Engineer: How does a nanobody grip a surface where exposed hydrophobic side chains sit among aspartates, a glutamate and a lysine? It has to cover the greasy parts without stranding a charge. The target is NAD(P)H-dependent oxidoreductase subunit E from Eubacteriales, possibly just one domain of it.

Target sequence: MKRLQVQVCACNKCIMMGAMEIMENIESLKKLKVQLRLQTQIDLIMDKKICGDLSDDAAPVVIINDEVIEQATPEIVMEKIVKLTQRK

Starting nanobody: DVQLQESGGGLVQAGGSLRLSCAASGSISSMLYTGWWRQAPGKEREFVARILKSGDIKLADSVKGRFTISIDSAENTLALQMNRLKPEDTAVYYCFAFRLDNYWGQGTQVTVSS

In silico complex, binder last:
Amino acid sequence: MKRLQVQVCACNKCIMMGAMEIMENIESLKKLKVQLRLQTQIDLIMDKKICGDLSDDAAPVVIINDEVIEQATPEIVMEKIVKLTQRK
Amino acid sequence: DVQLQESGGGLVQAGGSLRLSCAASGSISSMLYTGWWRQAPGKEREFVARILKSGDIKLADSVKGRFTISIDSAENTLALQMNRLKPEDTAVYYCFAFRLDNYWGQGTQVTVSS
């Protein structure tokens, strides 16, 4: 079973810039993968510290495994998760 | 637990160059991001540069073309090469790193005289 760690920054600025929407989209995808019996487990972590030293315009910040994504959107995050959980 | 220590600061004339180094007690290459902030007396800290584990680099607009950020994996150091220095670059420079926690150095003074 493949595990994918997704960390979403929960600091106030990231929340204001859309981190809650990103988190909600990931939760919906986790539910869909269970319904489809897919083999990849997604570990979602909310962490207030992950953007603390990045520039002010980095928000919202998401980390997928070891890849840091600045100015993250639901579309960018979901595309990367899908690519990492599927093989051609 | 990771400790960071800056070195390489000092007094330099405008137009000159300095190279800052940040030594780490843990592996720099394992950090998800590393970089530099600076703070002048009486001012808020200012972002200078960061490098992501992917190798992606971002520099503040005020230092683009003059500063270069790099990692030396063999020496386990983060470096900031500062060229064409200006008096407004005068500040204490702090290195930072993140993996599971945020880590900061104690800072090194850079003073640029006119």

Analyst: Every structure and outcome here comes from a model's prediction, and none has been verified by measurement. Numbering runs sequentially along each chain, without an antibody scheme. Mutations are always in the binder, and each mutant is compared with the parent sequence, the best design up to that point.

Engineer: Take L32V, F98L and L100T. L32 in CDR1 rests on target I63 and D66. In CDR3, F98 lies against target K49 and I50, and L100 grazes K49. Does the set raise, lower or preserve binding?

Analyst: It lowers predicted binding sharply, leaving no reliable pose. Smaller side chains at 32 and 98 may cover the target's isoleucines less well.

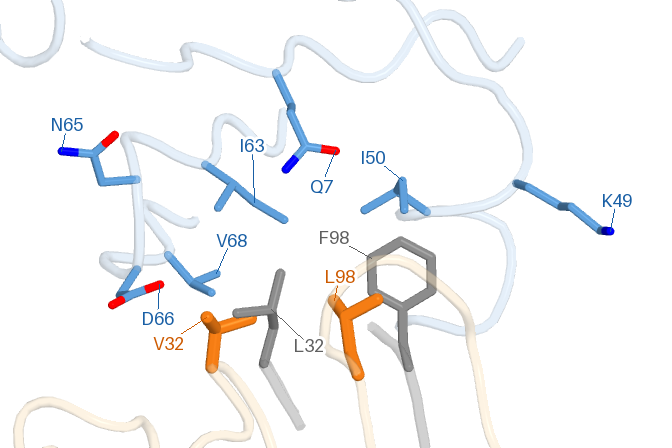
L32V and F98L near target K49, I50, I63 and D66, with old side chains gray, new ones orange and target residues blue. Here and below, any dashes link polar atoms that lie close in one sampled model; the text goes by what most predictions agree on, which may be fewer bonds.

Engineer: Next are Y33H, L52D and F98L. Y33 hydrogen-bonds to the target's I50 backbone and touches its L54, while L52 in CDR2 covers target V68. Is this a worse binder?

Analyst: Yes, far worse in the prediction, with no dependable placement. A carboxylate against valine is plausibly costly, though the mutations can't be separated.

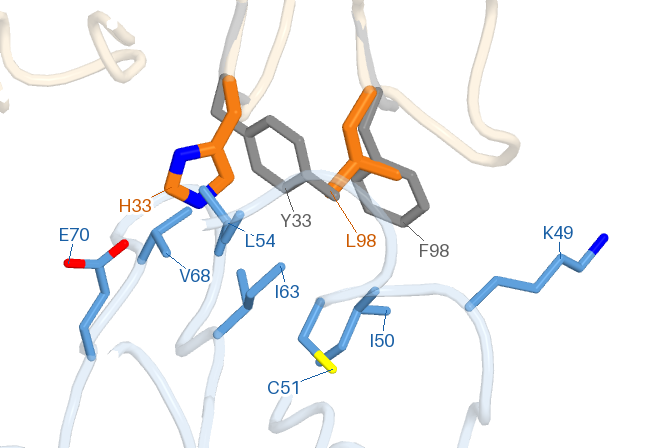
Y33H and F98L overlaid on the parent pose, near target K49, I50 and L54.

Engineer: What is your estimate for L32F, R50N and D101L? Binder R50 touches target L54 and pairs with E70, and binder D101 pairs with target K49.

Analyst: Binding weakens greatly, by this estimate, and no convincing complex forms. Neutral replacements cannot make either salt bridge, which may be why.

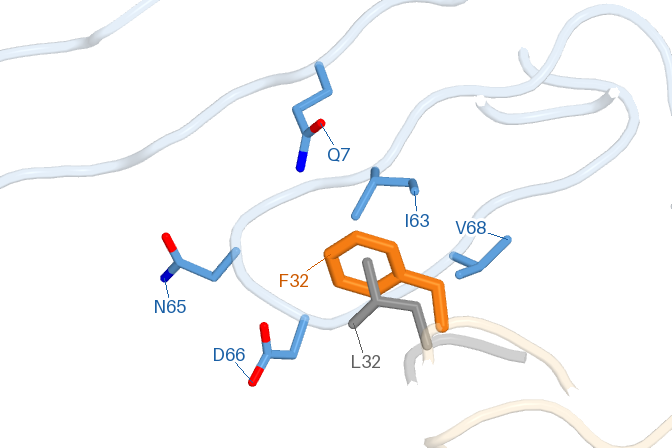
L32F overlaid on the parent pose, near target I63, D66 and V68.

Engineer: Gain, loss or no change from F96L, F98L, L100F and N102S, all in CDR3? F96 leans on target D53, and N102 hydrogen-bonds to the target's K49 backbone.

Analyst: A large predicted loss, with the pose unresolved. Two contacting rings disappear, and a new ring at peripheral position 100 may be no substitute.

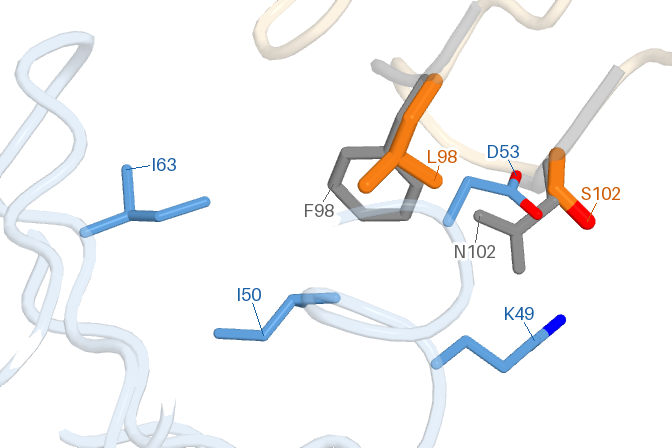
F98L and N102S overlaid on the parent pose, near target K49, I50 and D53.

Engineer: Would swapping the parent sequence for R50H, L52W, D101Y and N102H improve our hit? The old residues meet target L54, E70, V68 and K49.

Analyst: No, a major predicted setback, without a credible docking. Rings probably stand in poorly for the charged partners of target E70 and K49, and tryptophan may crowd V68.

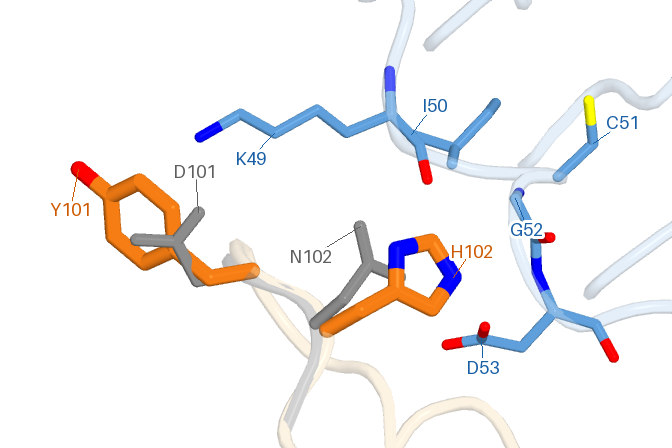
N102H and D101Y overlaid on the parent pose, near target K49, I50 and D53.

Engineer: Do L32I, L52D, F98I and L100A weaken or strengthen binding? These positions face target I63, D66, V68, K49 and I50.

Analyst: They weaken it severely in the model, which settles on no pose. Aspartate again replaces the leucine covering target V68, and position 98 again loses its ring. Either could contribute.

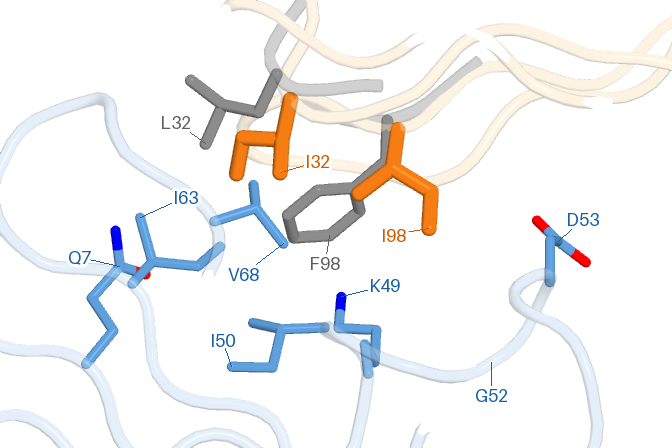
L32I and F98I overlaid on the parent pose, near target K49, I50 and I63.

Engineer: Consider S29A, L32H and F98Y. S29 has no lasting contact, L32 meets target I63 and D66, and F98 meets target K49 and I50. Is binding raised, lowered or preserved?

Analyst: Raised, the model predicts, so this becomes the parent sequence. H32 and Y98 keep those partners, A29 stays clear, and framework F47 picks up target L54. Rings bearing polar groups may suit these half-greasy, half-charged patches, but no single mutation can take the credit.

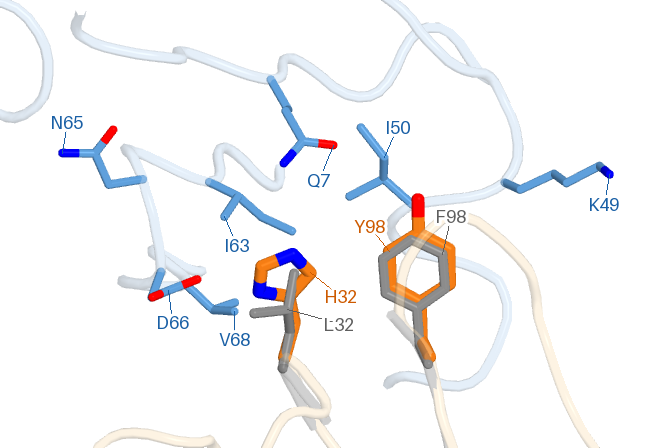
L32H and F98Y near target K49, I50, I63 and D66.

Engineer: Is the binder worse after Y33F, R50T, Y98F and R99E? Y33 bonds to the target's I50 backbone, Y98 lies on its K49 and I50, and R50 and R99 now pair with its E70 and D66, respectively.

Analyst: Yes, it is expected to bind far worse, and its position is uncertain. Two hydroxyls and two positive charges go, and glutamate at 99 could repel target D66.

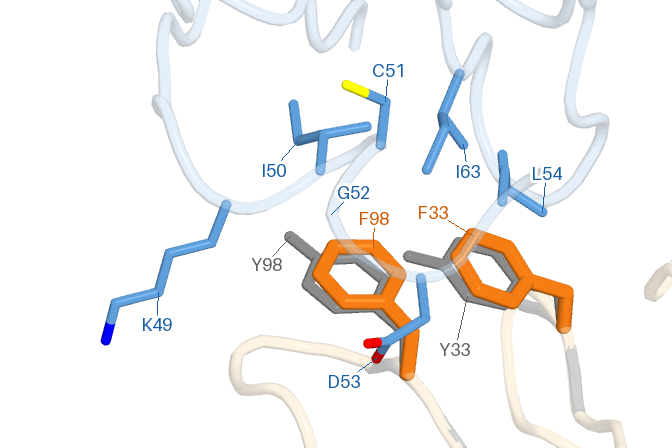
Y33F and Y98F overlaid on the parent pose, near target K49, I50 and L54.

Engineer: Your best estimate for K53I, I57T and L100G? Binder K53 rests on target D66 and forms a salt bridge with it, I57 has no regular partner, and L100 brushes target D47.

Analyst: Much weaker binding, by this estimate, with no trustworthy pose. The contacts alone don't reveal which mutation is responsible.

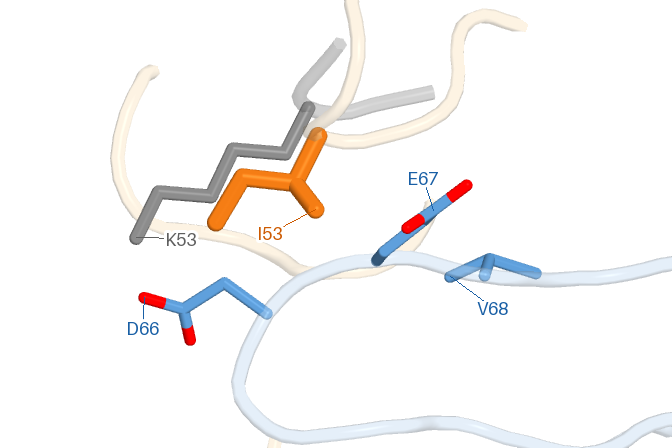
K53I overlaid on the parent pose, near target D66, E67 and V68.

Engineer: Gain, loss or no change from L52F, K53F, A97D and D101N? The old residues meet target V68, D66, D53 and K49, respectively, A97 only faintly.

Analyst: A heavy computed loss, and no clear binding mode. The new aspartate may repel target D53, while asparagine at 101 cannot form a salt bridge to target K49.

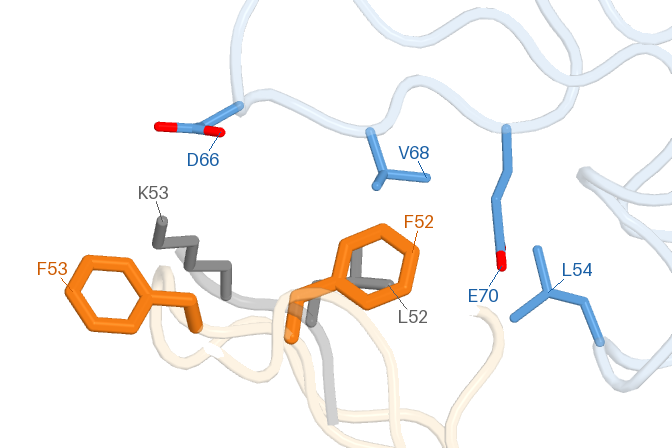
L52F and K53F overlaid on the parent pose, near target L54, D66 and V68.

Engineer: Would H32Q, R50K, L52T and K58L improve our hit? Besides the positions facing target I63, E70 and V68, this alters binder K58, which hydrogen-bonds to target S55 and pairs with D57.

Analyst: No, a steep setback in the prediction, with no firm placement. Lysine keeps the charge at 50, but leucine at 58 can make neither polar contact, and threonine probably covers target V68 less well.

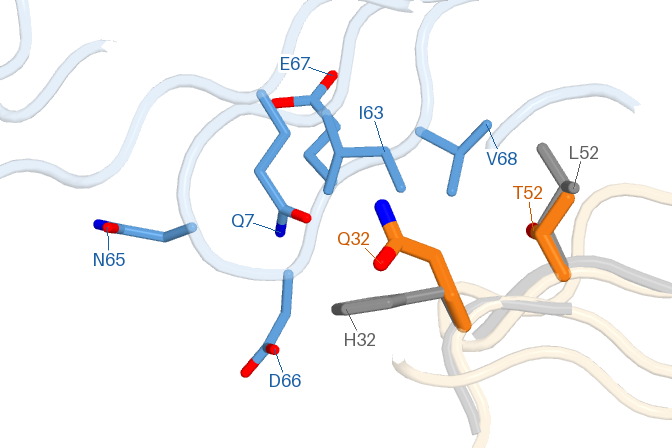
H32Q and L52T overlaid on the parent pose, near target I63, D66 and V68.

Engineer: Do T34S, K53I, D56S and L100G weaken or strengthen binding? T34 and D56 have no persistent contacts, K53 pairs with target D66, and L100 brushes target D47.

Analyst: They strengthen predicted binding, and this is the new parent sequence. I53 still rests on target D66 without the salt bridge, while binder H32 gains a hydrogen bond to D66 and contact with target V68. G100 skims target D47 and K49, and neither serine makes steady contact.

K53I and L100G also appeared in the poorly scoring I57T mutant, so context matters. Perhaps threonine at 57 disturbs CDR2, or removing binder D56 eases the approach to an acidic surface.

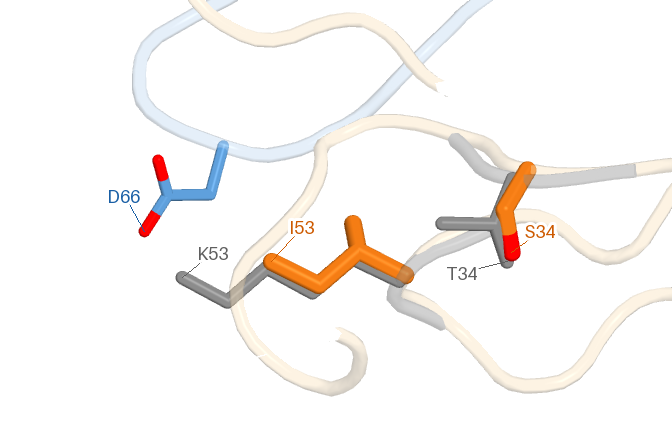
K53I and T34S, with target D66.

Engineer: Do H32W, Y33W and I53V raise, lower or preserve binding? H32 holds target I63, D66 and V68, and I53 touches D66. Y33 now bonds to the target's I50 and G52 backbone and lies against its I50 and L54.

Analyst: They lower it greatly in the model. W32 keeps the D66 bond and reaches target Q7, while V53 scarcely meets D66. W33 spreads onto target V61, I63 and V68, trading its backbone bonds for one to D53. Binder Y98 and D101 both lose target K49, so the extra bulk may displace CDR3.

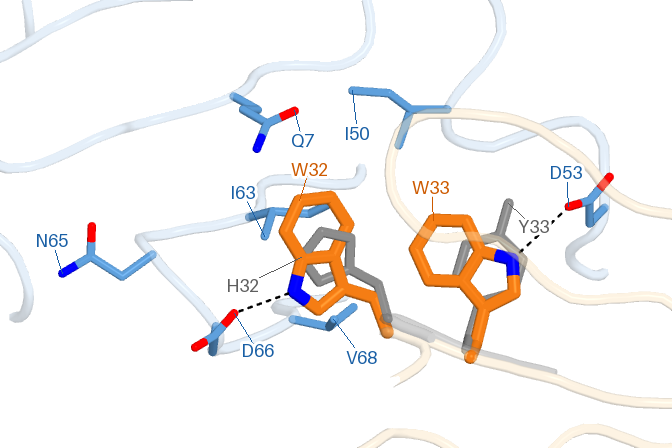
Y33W and H32W near target Q7, I50, D53, I63 and D66.

Engineer: Is the binder worse with Y33N, R50Q and L52I? The old side chains span target I50, G52, L54, E70 and V68.

Analyst: Yes, predicted binding is far worse, and no pose stands out. Asparagine probably lacks tyrosine's reach to the target backbone, and glutamine offers target E70 no countercharge.

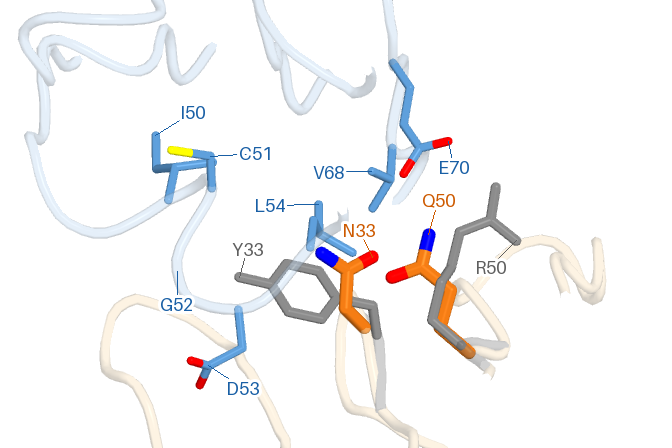
Y33N and R50Q overlaid on the parent pose, near target I50, G52, L54 and E70.

Engineer: How do you estimate L52I, I53P, Y98S and G100A? L52 and I53 touch target V68 and D66, Y98 covers target K49 and I50, and G100 is at the rim.

Analyst: Substantially weaker, by this estimate, with no reliable complex. Serine keeps a hydroxyl but gives up the ring over target I50, and proline may distort CDR2.

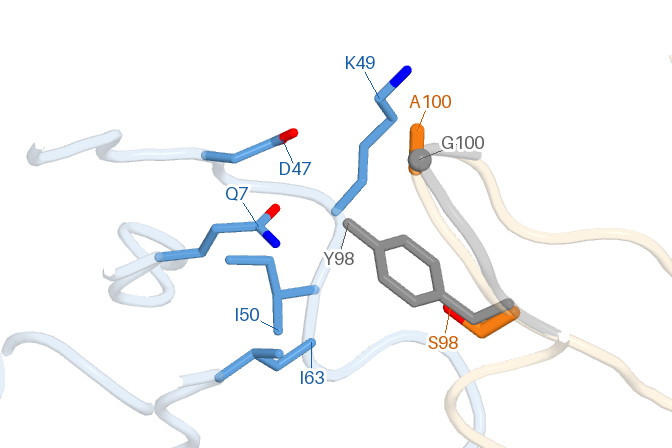
Y98S and G100A overlaid on the parent pose, near target D47, K49 and I50.

Engineer: Gain, loss or no change from H32I, L52V, F96H and N102S? H32 bonds to target D66, L52 covers V68, F96 leans on D53, and N102 bonds to the K49 backbone.

Analyst: A large modelled loss. I32 retains only target I63, while V52 keeps V68. H96 and S102 both hydrogen-bond to target D53, and binder Y33 and K58 add packing on target D53 and S55, respectively. But N102's backbone bond goes, and Y98 leaves K49. The new contacts apparently cannot repay those surrendered at target D66 and K49.

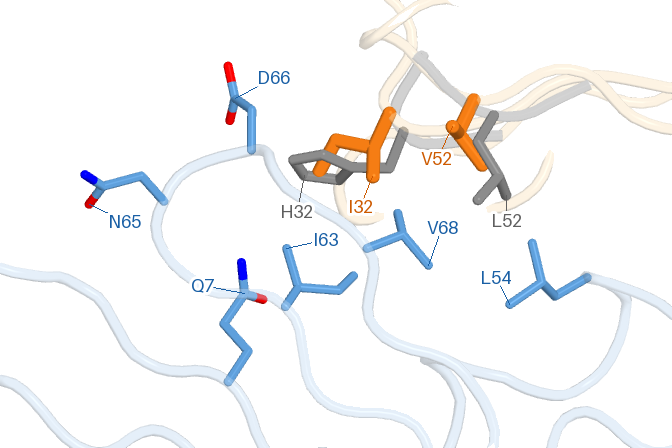
H32I and L52V near target I63, D66 and V68.

Engineer: Would Y33Q, R50W, Y98M and N102I improve our hit? The original residues engage the target's K49, I50, G52, L54 and E70.

Analyst: No, the model predicts a serious setback and cannot place the binder with confidence. Both tyrosine rings, a salt bridge and a backbone-binding amide go together, probably too much to replace.

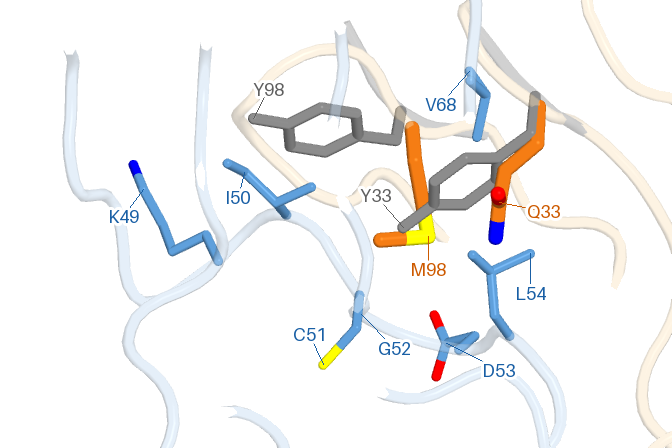
Y33Q and Y98M overlaid on the parent pose, near target K49, I50, G52 and L54.

Engineer: Do F96Y, Y98N and D101E weaken or strengthen binding? F96 touches target D53, Y98 covers target K49 and I50, and D101 pairs with K49.

Analyst: They weaken it considerably in the prediction. Y96 bonds to the target's D53 and L54 backbone, E101 keeps the salt bridge, and binder W37 gains target S55. N98 bonds to the K49 backbone but no longer covers I50, while binder N102 and K58 lose their hydrogen bonds. Lost ring packing and a shifted interface are plausible causes.

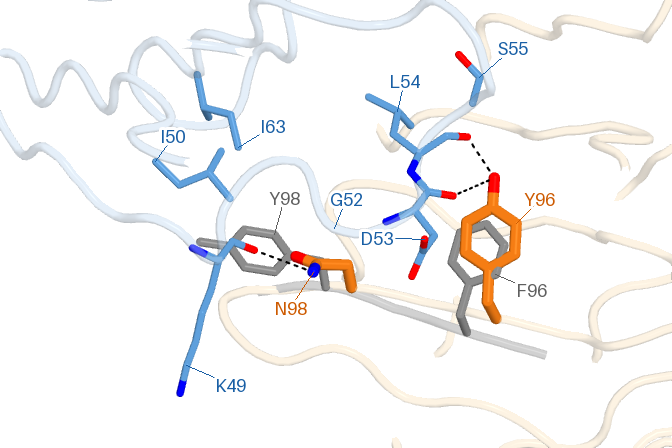
Y98N and F96Y near target K49, I50, D53 and L54.

Engineer: Which design comes out best overall?

Analyst: The one carrying S29A, L32H, T34S, K53I, D56S, F98Y and L100G. It is predicted to bind far better than the starting nanobody, with moderate confidence in the interface.

Its sequence: DVQLQESGGGLVQAGGSLRLSCAASGSIASMHYSGWWRQAPGKEREFVARILISGSIKLADSVKGRFTISIDSAENTLALQMNRLKPEDTAVYYCFAYRGDNYWGQGTQVTVSS

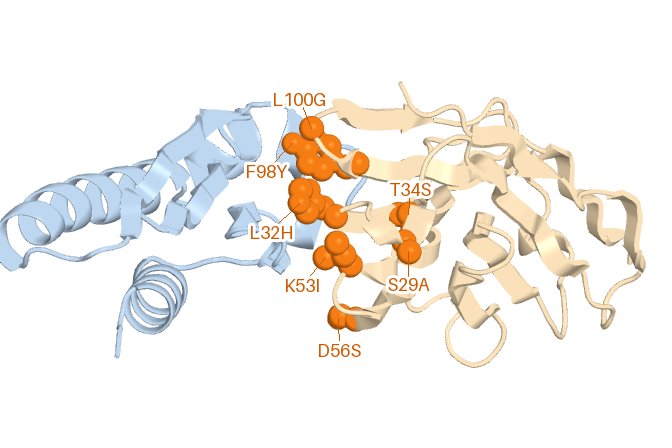
The whole final complex, with the target pale blue, the binder pale orange and side chains differing from the start as orange spheres.

Engineer: So what does this target want from a binder?

Analyst: The predictions favor rings that both pack and carry polar groups: H32 against target I63, D66 and V68, Y33 along target I50, G52 and L54, and Y98 over target K49 and I50. Binder L52 gives target V68 a hydrophobic cover. Target D53 is enclosed by binder W37, F96 and W104, with R45 supplying the countercharge.

They also favor matched charges, with binder R50 opposite target E70, K58 opposite D57, R99 opposite D66 and D101 opposite K49, plus the amide of N102 on the K49 backbone. Position 53 can do without its charge, and 100 can be glycine, in the right context.

Avoid dropping the ring at 98, paired tryptophans at 32 and 33, acids facing target V68, D53 or D66, and new contacts that cost the hold on target K49. Since mutations always came in groups, each preference remains an inference.